Designing a minibinder against cystatin C

The target is cystatin C from a percomorph fish: RGGFQDADPNDERVKNALNFAVVQHNRASNDMYLSQVAQVVKVQTQVVSGIKYVITANMARSVCRKSEARELCEIPEHPYQCTFTVWSRPWLNQVQLLKETCPPTNNV

The starting binder has 70 residues: SEEEIRRFFRRFRAFFYEYEEYLRFLENNSGLSEEEYREERREFRESFREQFRRFERKLRRFRRLLRLLR

The site on the target includes the N-terminal residues Arg1, Gly2, Gly3 and Gln5, the helical Arg13, a turn between strands running from Val47 to Ile51, and a short helix of Pro90, Trp91 and Leu92 followed by Asn93. The binder faces it with two helices and the loop that joins them. Every structure and outcome here is computed, not measured. Each replacement is made in the binder, on the running best, which at first is the starting design.

1. What does Glu36Asp do, given that this second-helix glutamate lies against the target's Arg1 and hydrogen-bonds to the backbone of Gly2? It is predicted to strengthen binding and is carried forward. Aspartate keeps the charge and both interactions with a shorter side chain, while the binder's Leu26 loses touch with the target's Val47. These contacts do not explain the gain.

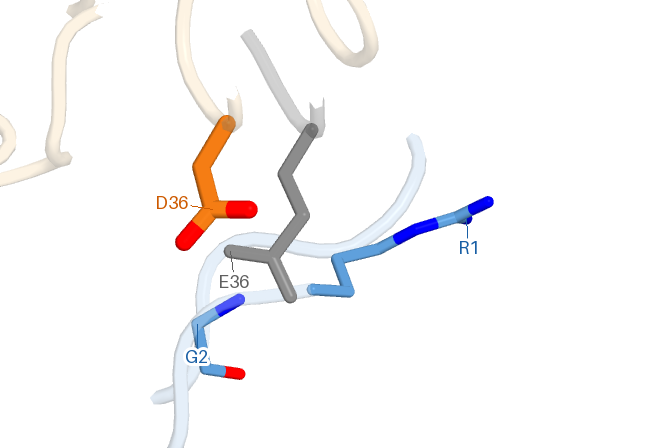
Glu36Asp is shown near the target's Arg1 and Gly2, with the old side chain gray, the new one orange and target residues blue. Dashes in these pictures mark polar contacts in a single prediction; a bond that most other predictions lack is treated as absent in the text.

2. Glu40, also in the second helix, rests against the target's Val47 and hydrogen-bonds to the backbone of Ser49 and Gly50, so how does Glu40Met fare? Predicted affinity is far lower, and the replacement is dropped. The binder can no longer be placed reliably. Methionine has similar reach but no carboxylate, which is probably what the backbone NH groups of this turn need.

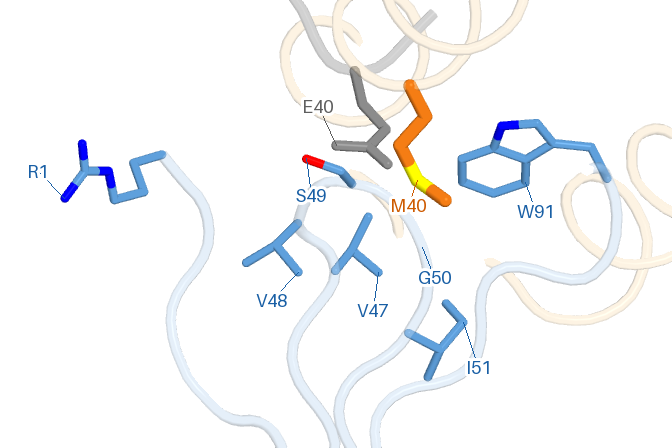
Glu40Met is shown with the target's Arg1, Val47 through Ile51, and Trp91.

3. Can Glu21Asp matter, when this first-helix glutamate has no lasting contact with the target? It is predicted to boost binding and joins the running best. Asp21 forms a salt bridge with the target's Arg13, although the binder's Asp36 gives up its hydrogen bond to the target's Gly2. The shorter side chain may hold the same negative charge in a better place to meet the arginine.

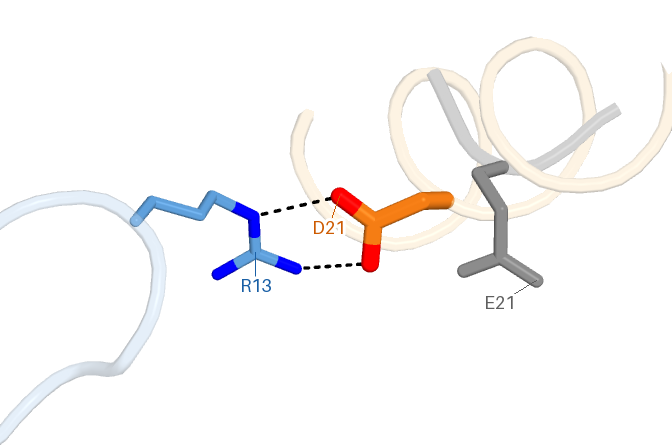
Glu21Asp is shown beside the target's Arg13.

4. What comes of Tyr19Phe+Leu32Met+Asp36Leu+Phe44Tyr, where Tyr19 grazes the target's Trp91, Leu32 meets Val47, Asp36 meets Arg1 and Phe44 lies against Trp91? The set is predicted to destabilize the complex greatly and is discarded. No dependable binding arrangement emerges. Removing an acid near the target's Arg1 or shifting hydroxyl groups around its Trp91 could be costly, but no single replacement can be blamed.

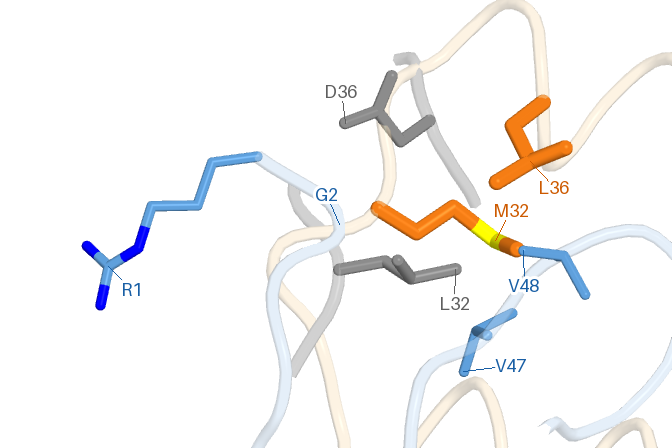
Leu32Met and Asp36Leu are shown with the target's Arg1, Gly2, Val47 and Val48.

5. How does the complex respond to Leu26Ile+Leu32Met+Glu40Asp+Glu43Asp? In the running best, both leucines touch the target's Val47 and both glutamates form salt bridges with its Arg1, while Glu40 also retains its contacts with Val47, Ser49 and Gly50. The combination is predicted to weaken binding sharply and is set aside. The binder's placement becomes uncertain. Shorter acids may fall short of their partners, though the leucine replacements could also contribute.

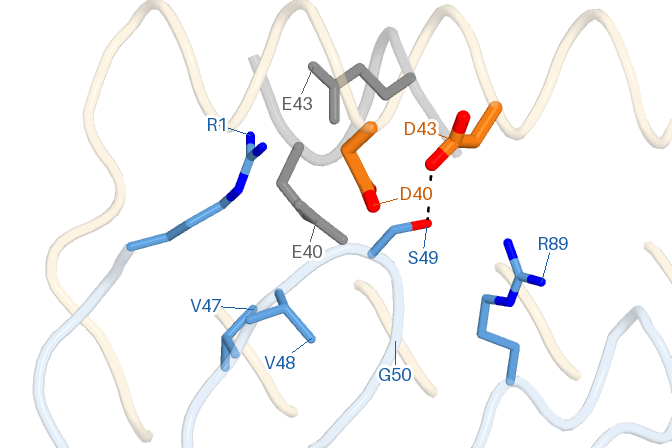
Glu40Asp and Glu43Asp are shown with the target's Arg1, Val47 through Gly50, and Arg89.

6. What follows from Glu18Asp, at a first-helix position that leans on the target's Pro90 and Trp91? It is predicted to be very harmful and is not kept. The modelling settles on no trustworthy complex. Losing a methylene might loosen the fit against the two rings in this particular design, but there are no new contacts to check that against.

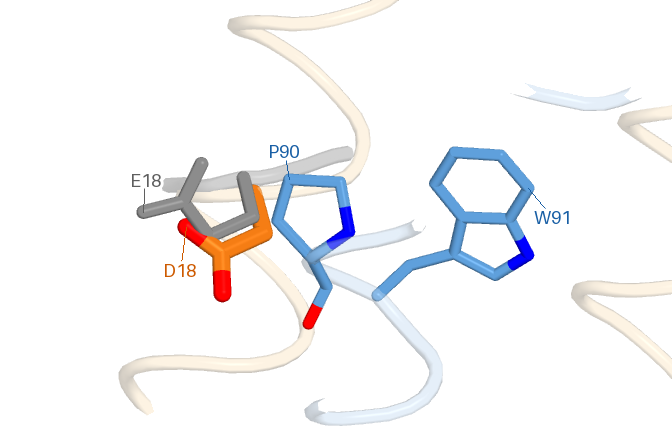
Glu18Asp is shown next to the target's Pro90 and Trp91.

7. Tyr22, in the first helix, touches the target's Gly50, Ile51 and Trp91 and hydrogen-bonds to the Gly50 backbone, so what is the effect of Tyr22Phe? It is predicted to diminish binding, and tyrosine stays. Phenylalanine keeps the packing and adds the target's Val47, but cannot make the hydrogen bond. The binder's Glu40 now touches the target's Val48 but loses its own bond to Gly50, and the backbone of the binder's Ser30 lets go of the target's Gln5. The hydroxyl probably helps align the binder on the turn.

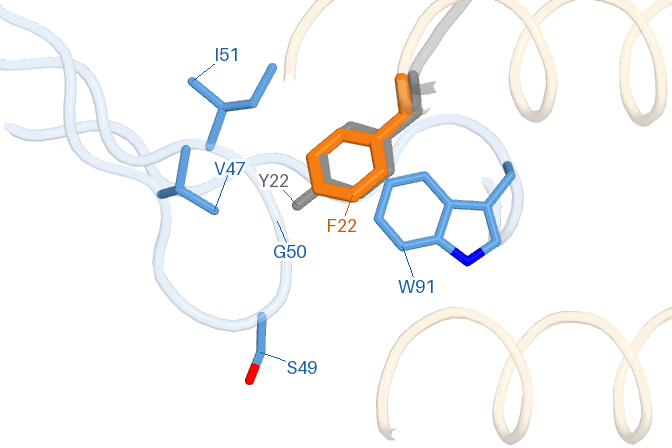
Tyr22Phe is shown among the target's Val47, Ser49, Gly50, Ile51 and Trp91.

8. What about Glu18Asp+Phe25Ile+Asn29Asp+Phe44Thr? Beforehand, Glu18 meets the target's Pro90 and Trp91, Phe25 spans Arg13, Val47 and Ile51, Asn29 in the loop brushes Gln5 and Arg13, and Phe44 meets Trp91. Predicted affinity is higher, and all four are carried forward. Asp18 and Thr44 keep their predecessors' partners, Ile25 retains only Arg13, and the Asp29 backbone hydrogen-bonds to Gln5. The binder's Tyr19 settles against the target's Trp91, and the binder's Tyr22 and Ser30 reach the target's Val47 as Leu32 leaves it. Trimming two bulky rings may let the binder seat differently, though no replacement earns individual credit. Since Glu18Asp fared so poorly alone, its effect evidently depends on the rest of the design.

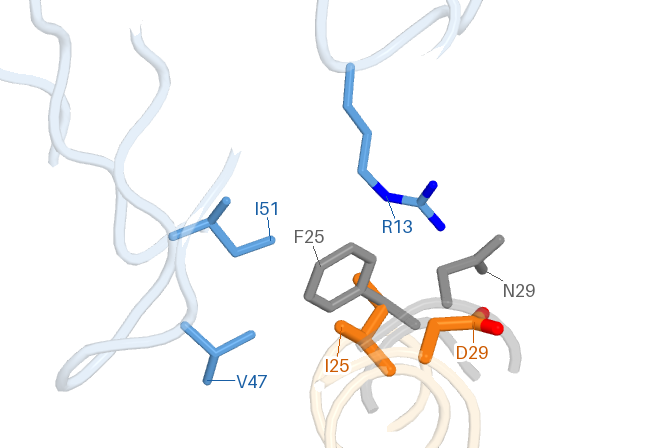
Phe25Ile and Asn29Asp are shown with the target's Arg13, Val47 and Ile51.

9. Arg11, in the first helix, only skims the target's Asn93, so what does Arg11Ile bring? It is predicted to weaken binding substantially and is dropped. Ile11 makes no persistent contact with the target, while the binder's Leu26 regains the target's Val47. The contacts do not account for so large a loss, although an exposed, beta-branched isoleucine may suit the helix less well than arginine.

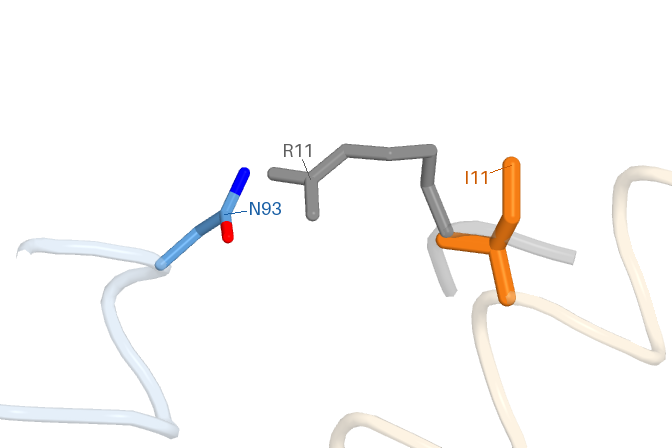
Arg11Ile is shown near the target's Asn93.

10. What happens with Gly31Thr, where the loop glycine makes only glancing contact with the target's Gly2 and Gln5? It is predicted to stabilize the complex and enters the running best. Thr31 hydrogen-bonds to the backbone of the target's Gly3 and nestles against Gly3 and Gln5. The binder's Asp29, Leu32 and Leu26 gain, respectively, a hydrogen bond to the target's Gln5 and contacts with its Gly2 and Val47. Meanwhile the binder's Tyr22 and Ser30 leave the target's Val47, and Ser30 loses a backbone bond to Gln5. Threonine's hydroxyl and methyl group probably give the loop a grip on the target's N-terminal segment that glycine cannot offer.

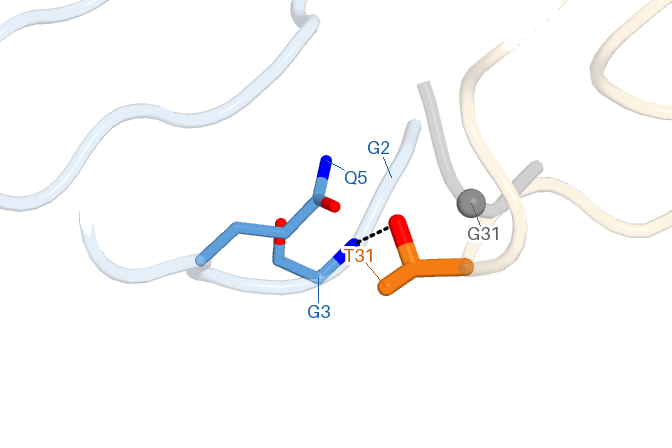
Gly31Thr is shown with the target's Gly2, Gly3 and Gln5.

11. Does Arg70Gln make a difference, at a final residue that stays clear of the target? It is predicted to be harmless, with no clear gain either, so the running best keeps arginine. Glutamine likewise finds no regular partner, and the charge here probably lies too far from the site to matter.

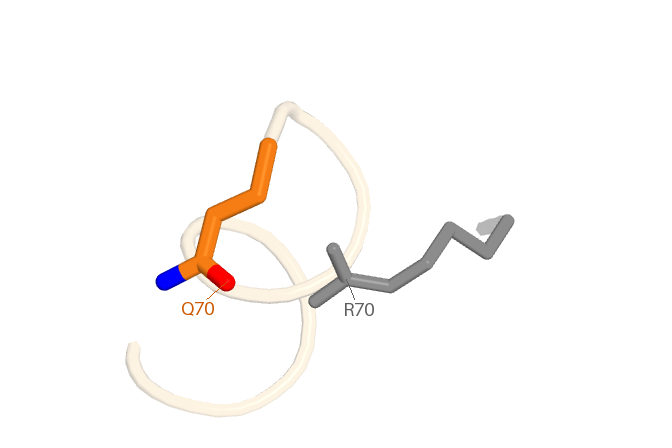
Arg70Gln is shown with the old binder laid onto the new pose and no target residue close enough to draw.

12. Where does Asp18Tyr+Ile25Trp+Thr31Ser+Asp36Trp lead? Asp18 lies against the target's Pro90 and Trp91, Ile25 against Arg13 and Thr31 against Gly3 and Gln5, with a hydrogen bond to Gly3, while Asp36 just grazes Arg1. Predicted affinity is much lower, and the set is discarded. The binder has no well-defined position on the target. Three large aromatic side chains may crowd the interface, but their effects cannot be separated from the loss of two acids and the threonine methyl.

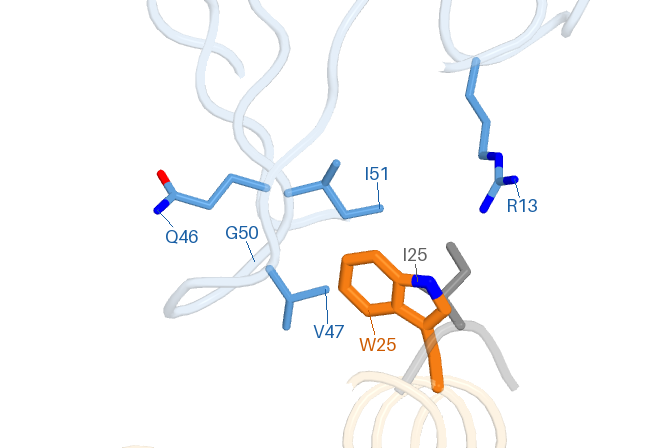
Ile25Trp is shown with the target's Arg13, Gln46, Val47, Gly50 and Ile51.

13. Asp29 now hydrogen-bonds from the loop to the target's Gln5, so how does Asp29Ser compare? It is predicted to diminish binding, and aspartate remains. Ser29 only brushes the target's Gln5 and Val47. The binder's Ser30 picks up a hydrogen bond to Gln5 and the binder's Asp36 moves against the target's Arg1, apparently without compensating. The longer, charged aspartate is probably the better partner for the glutamine amide.

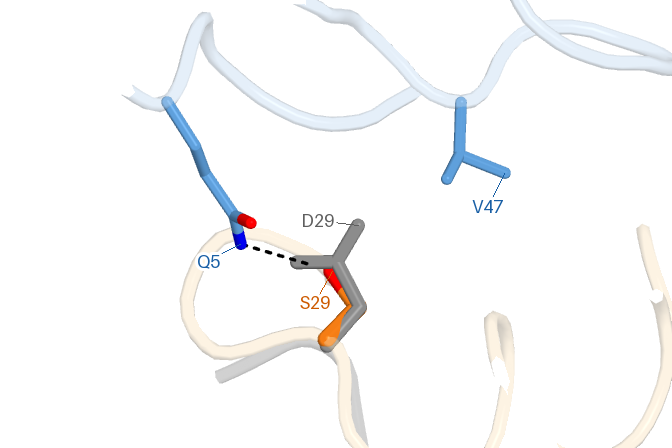
Asp29Ser is shown beside the target's Gln5 and Val47.

14. What is the result of Ser47Ala, where the binder's second-helix serine hydrogen-bonds to the target's Trp91 and touches Leu92? It is predicted to destabilize the complex severely and is not adopted. Alanine still touches Leu92, but the hydrogen bond is gone. The binder's Tyr19 and Gln51 also lose the target's Trp91 and Leu92, respectively. The serine hydroxyl, probably paired with the indole NH, seems to hold this part of the interface in register.

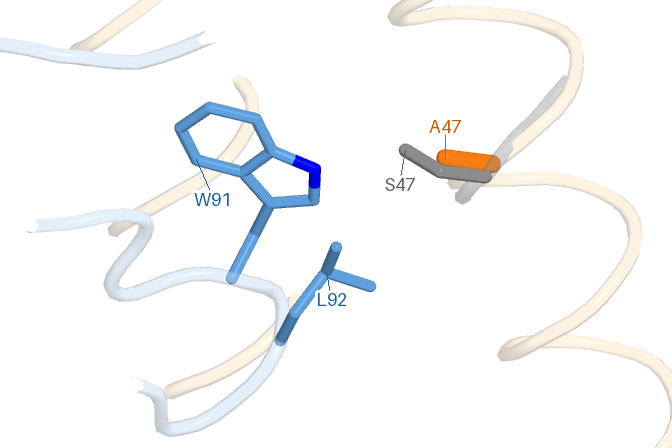
Ser47Ala is shown with the target's Trp91 and Leu92.

15. How does the loop take Ser30Pro, now that Ser30 has no consistent contact with the target? Predicted affinity is essentially unchanged, and the running best stands. Pro30 makes only a faint contact with the target's Gln5. The loop seems to accept proline's rigidity without gaining a useful interaction.

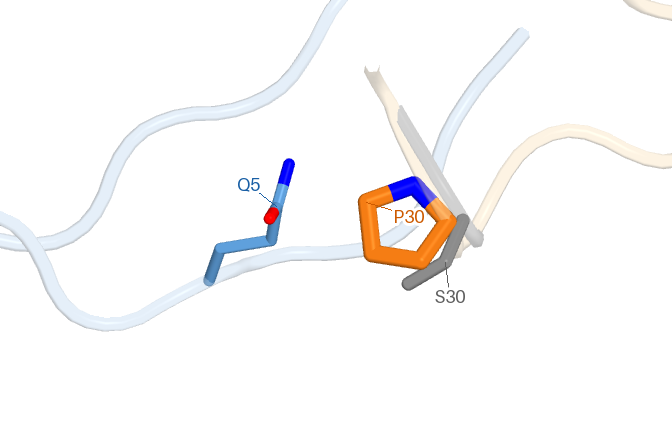
Ser30Pro is shown near the target's Gln5.

16. What does Glu40Lys do, with the glutamate currently touching the target's Val47 and hydrogen-bonding to the Ser49 backbone? It is predicted to be highly harmful, so glutamate stays. Lys40 lies against the target's Val48 instead and lacks the backbone bond. The binder's Leu26 loses the target's Val47, and its Glu43 loses a hydrogen bond to Ser49. New contacts from the binder's Tyr22, Asp29 and Thr31 to the target's Val48 backbone, Val47 and Gly2, respectively, do not make up for this. Like methionine, lysine lacks the carboxylate that the turn appears to need.

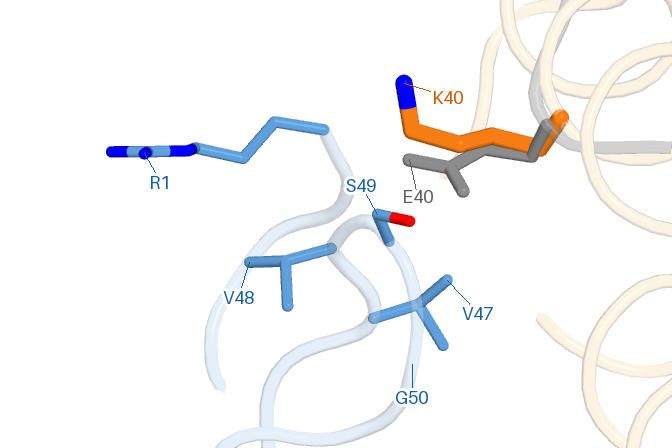
Glu40Lys is shown with the target's Arg1 and Val47 through Gly50.

The best design overall comes from trial 10 and carries Glu18Asp+Glu21Asp+Phe25Ile+Asn29Asp+Gly31Thr+Glu36Asp+Phe44Thr. Its interface is modelled with confidence, and its predicted affinity is far higher than that of the starting design.

Its sequence is: SEEEIRRFFRRFRAFFYDYEDYLRILENDSTLSEEDYREERRETRESFREQFRRFERKLRRFRRLLRLLR

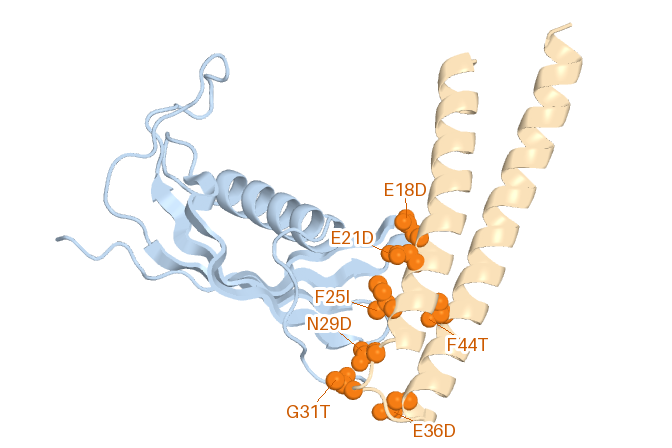
The whole final complex is shown with the target pale blue, the binder pale orange and the side chains that differ from the start as orange spheres.

What does this target want from a binder? The predictions favor well-placed hydrogen bonds supported by close packing. At the target's Val47 to Ile51 turn, they favor a full-length glutamate at binder position 40 and a tyrosine with its hydroxyl at 22, backed by Leu26, Leu32 and Glu43. At the target's Trp91 and Leu92, they favor a serine at binder position 47, accompanied by Phe15, Asp18, Tyr19, Thr44 and Gln51. Aspartate at binder position 21 suits the target's Arg13, while aspartate at 29 and threonine at 31 suit its N-terminal segment. Aspartate at binder position 36 and arginine at 11 are also favored, for reasons the contacts leave unclear, whereas positions 30 and 70 tolerate the replacements tried.

The predictions argue against removing the hydroxyls at binder positions 22 and 47, or putting a nonpolar or positive side chain at 40. With less certainty, because those replacements came in groups, they favor compact side chains at 25 and 44 and disfavor adding large aromatics together at 18, 25 and 36. Shortening the acid at 18 is disfavored alone and accepted only alongside other replacements.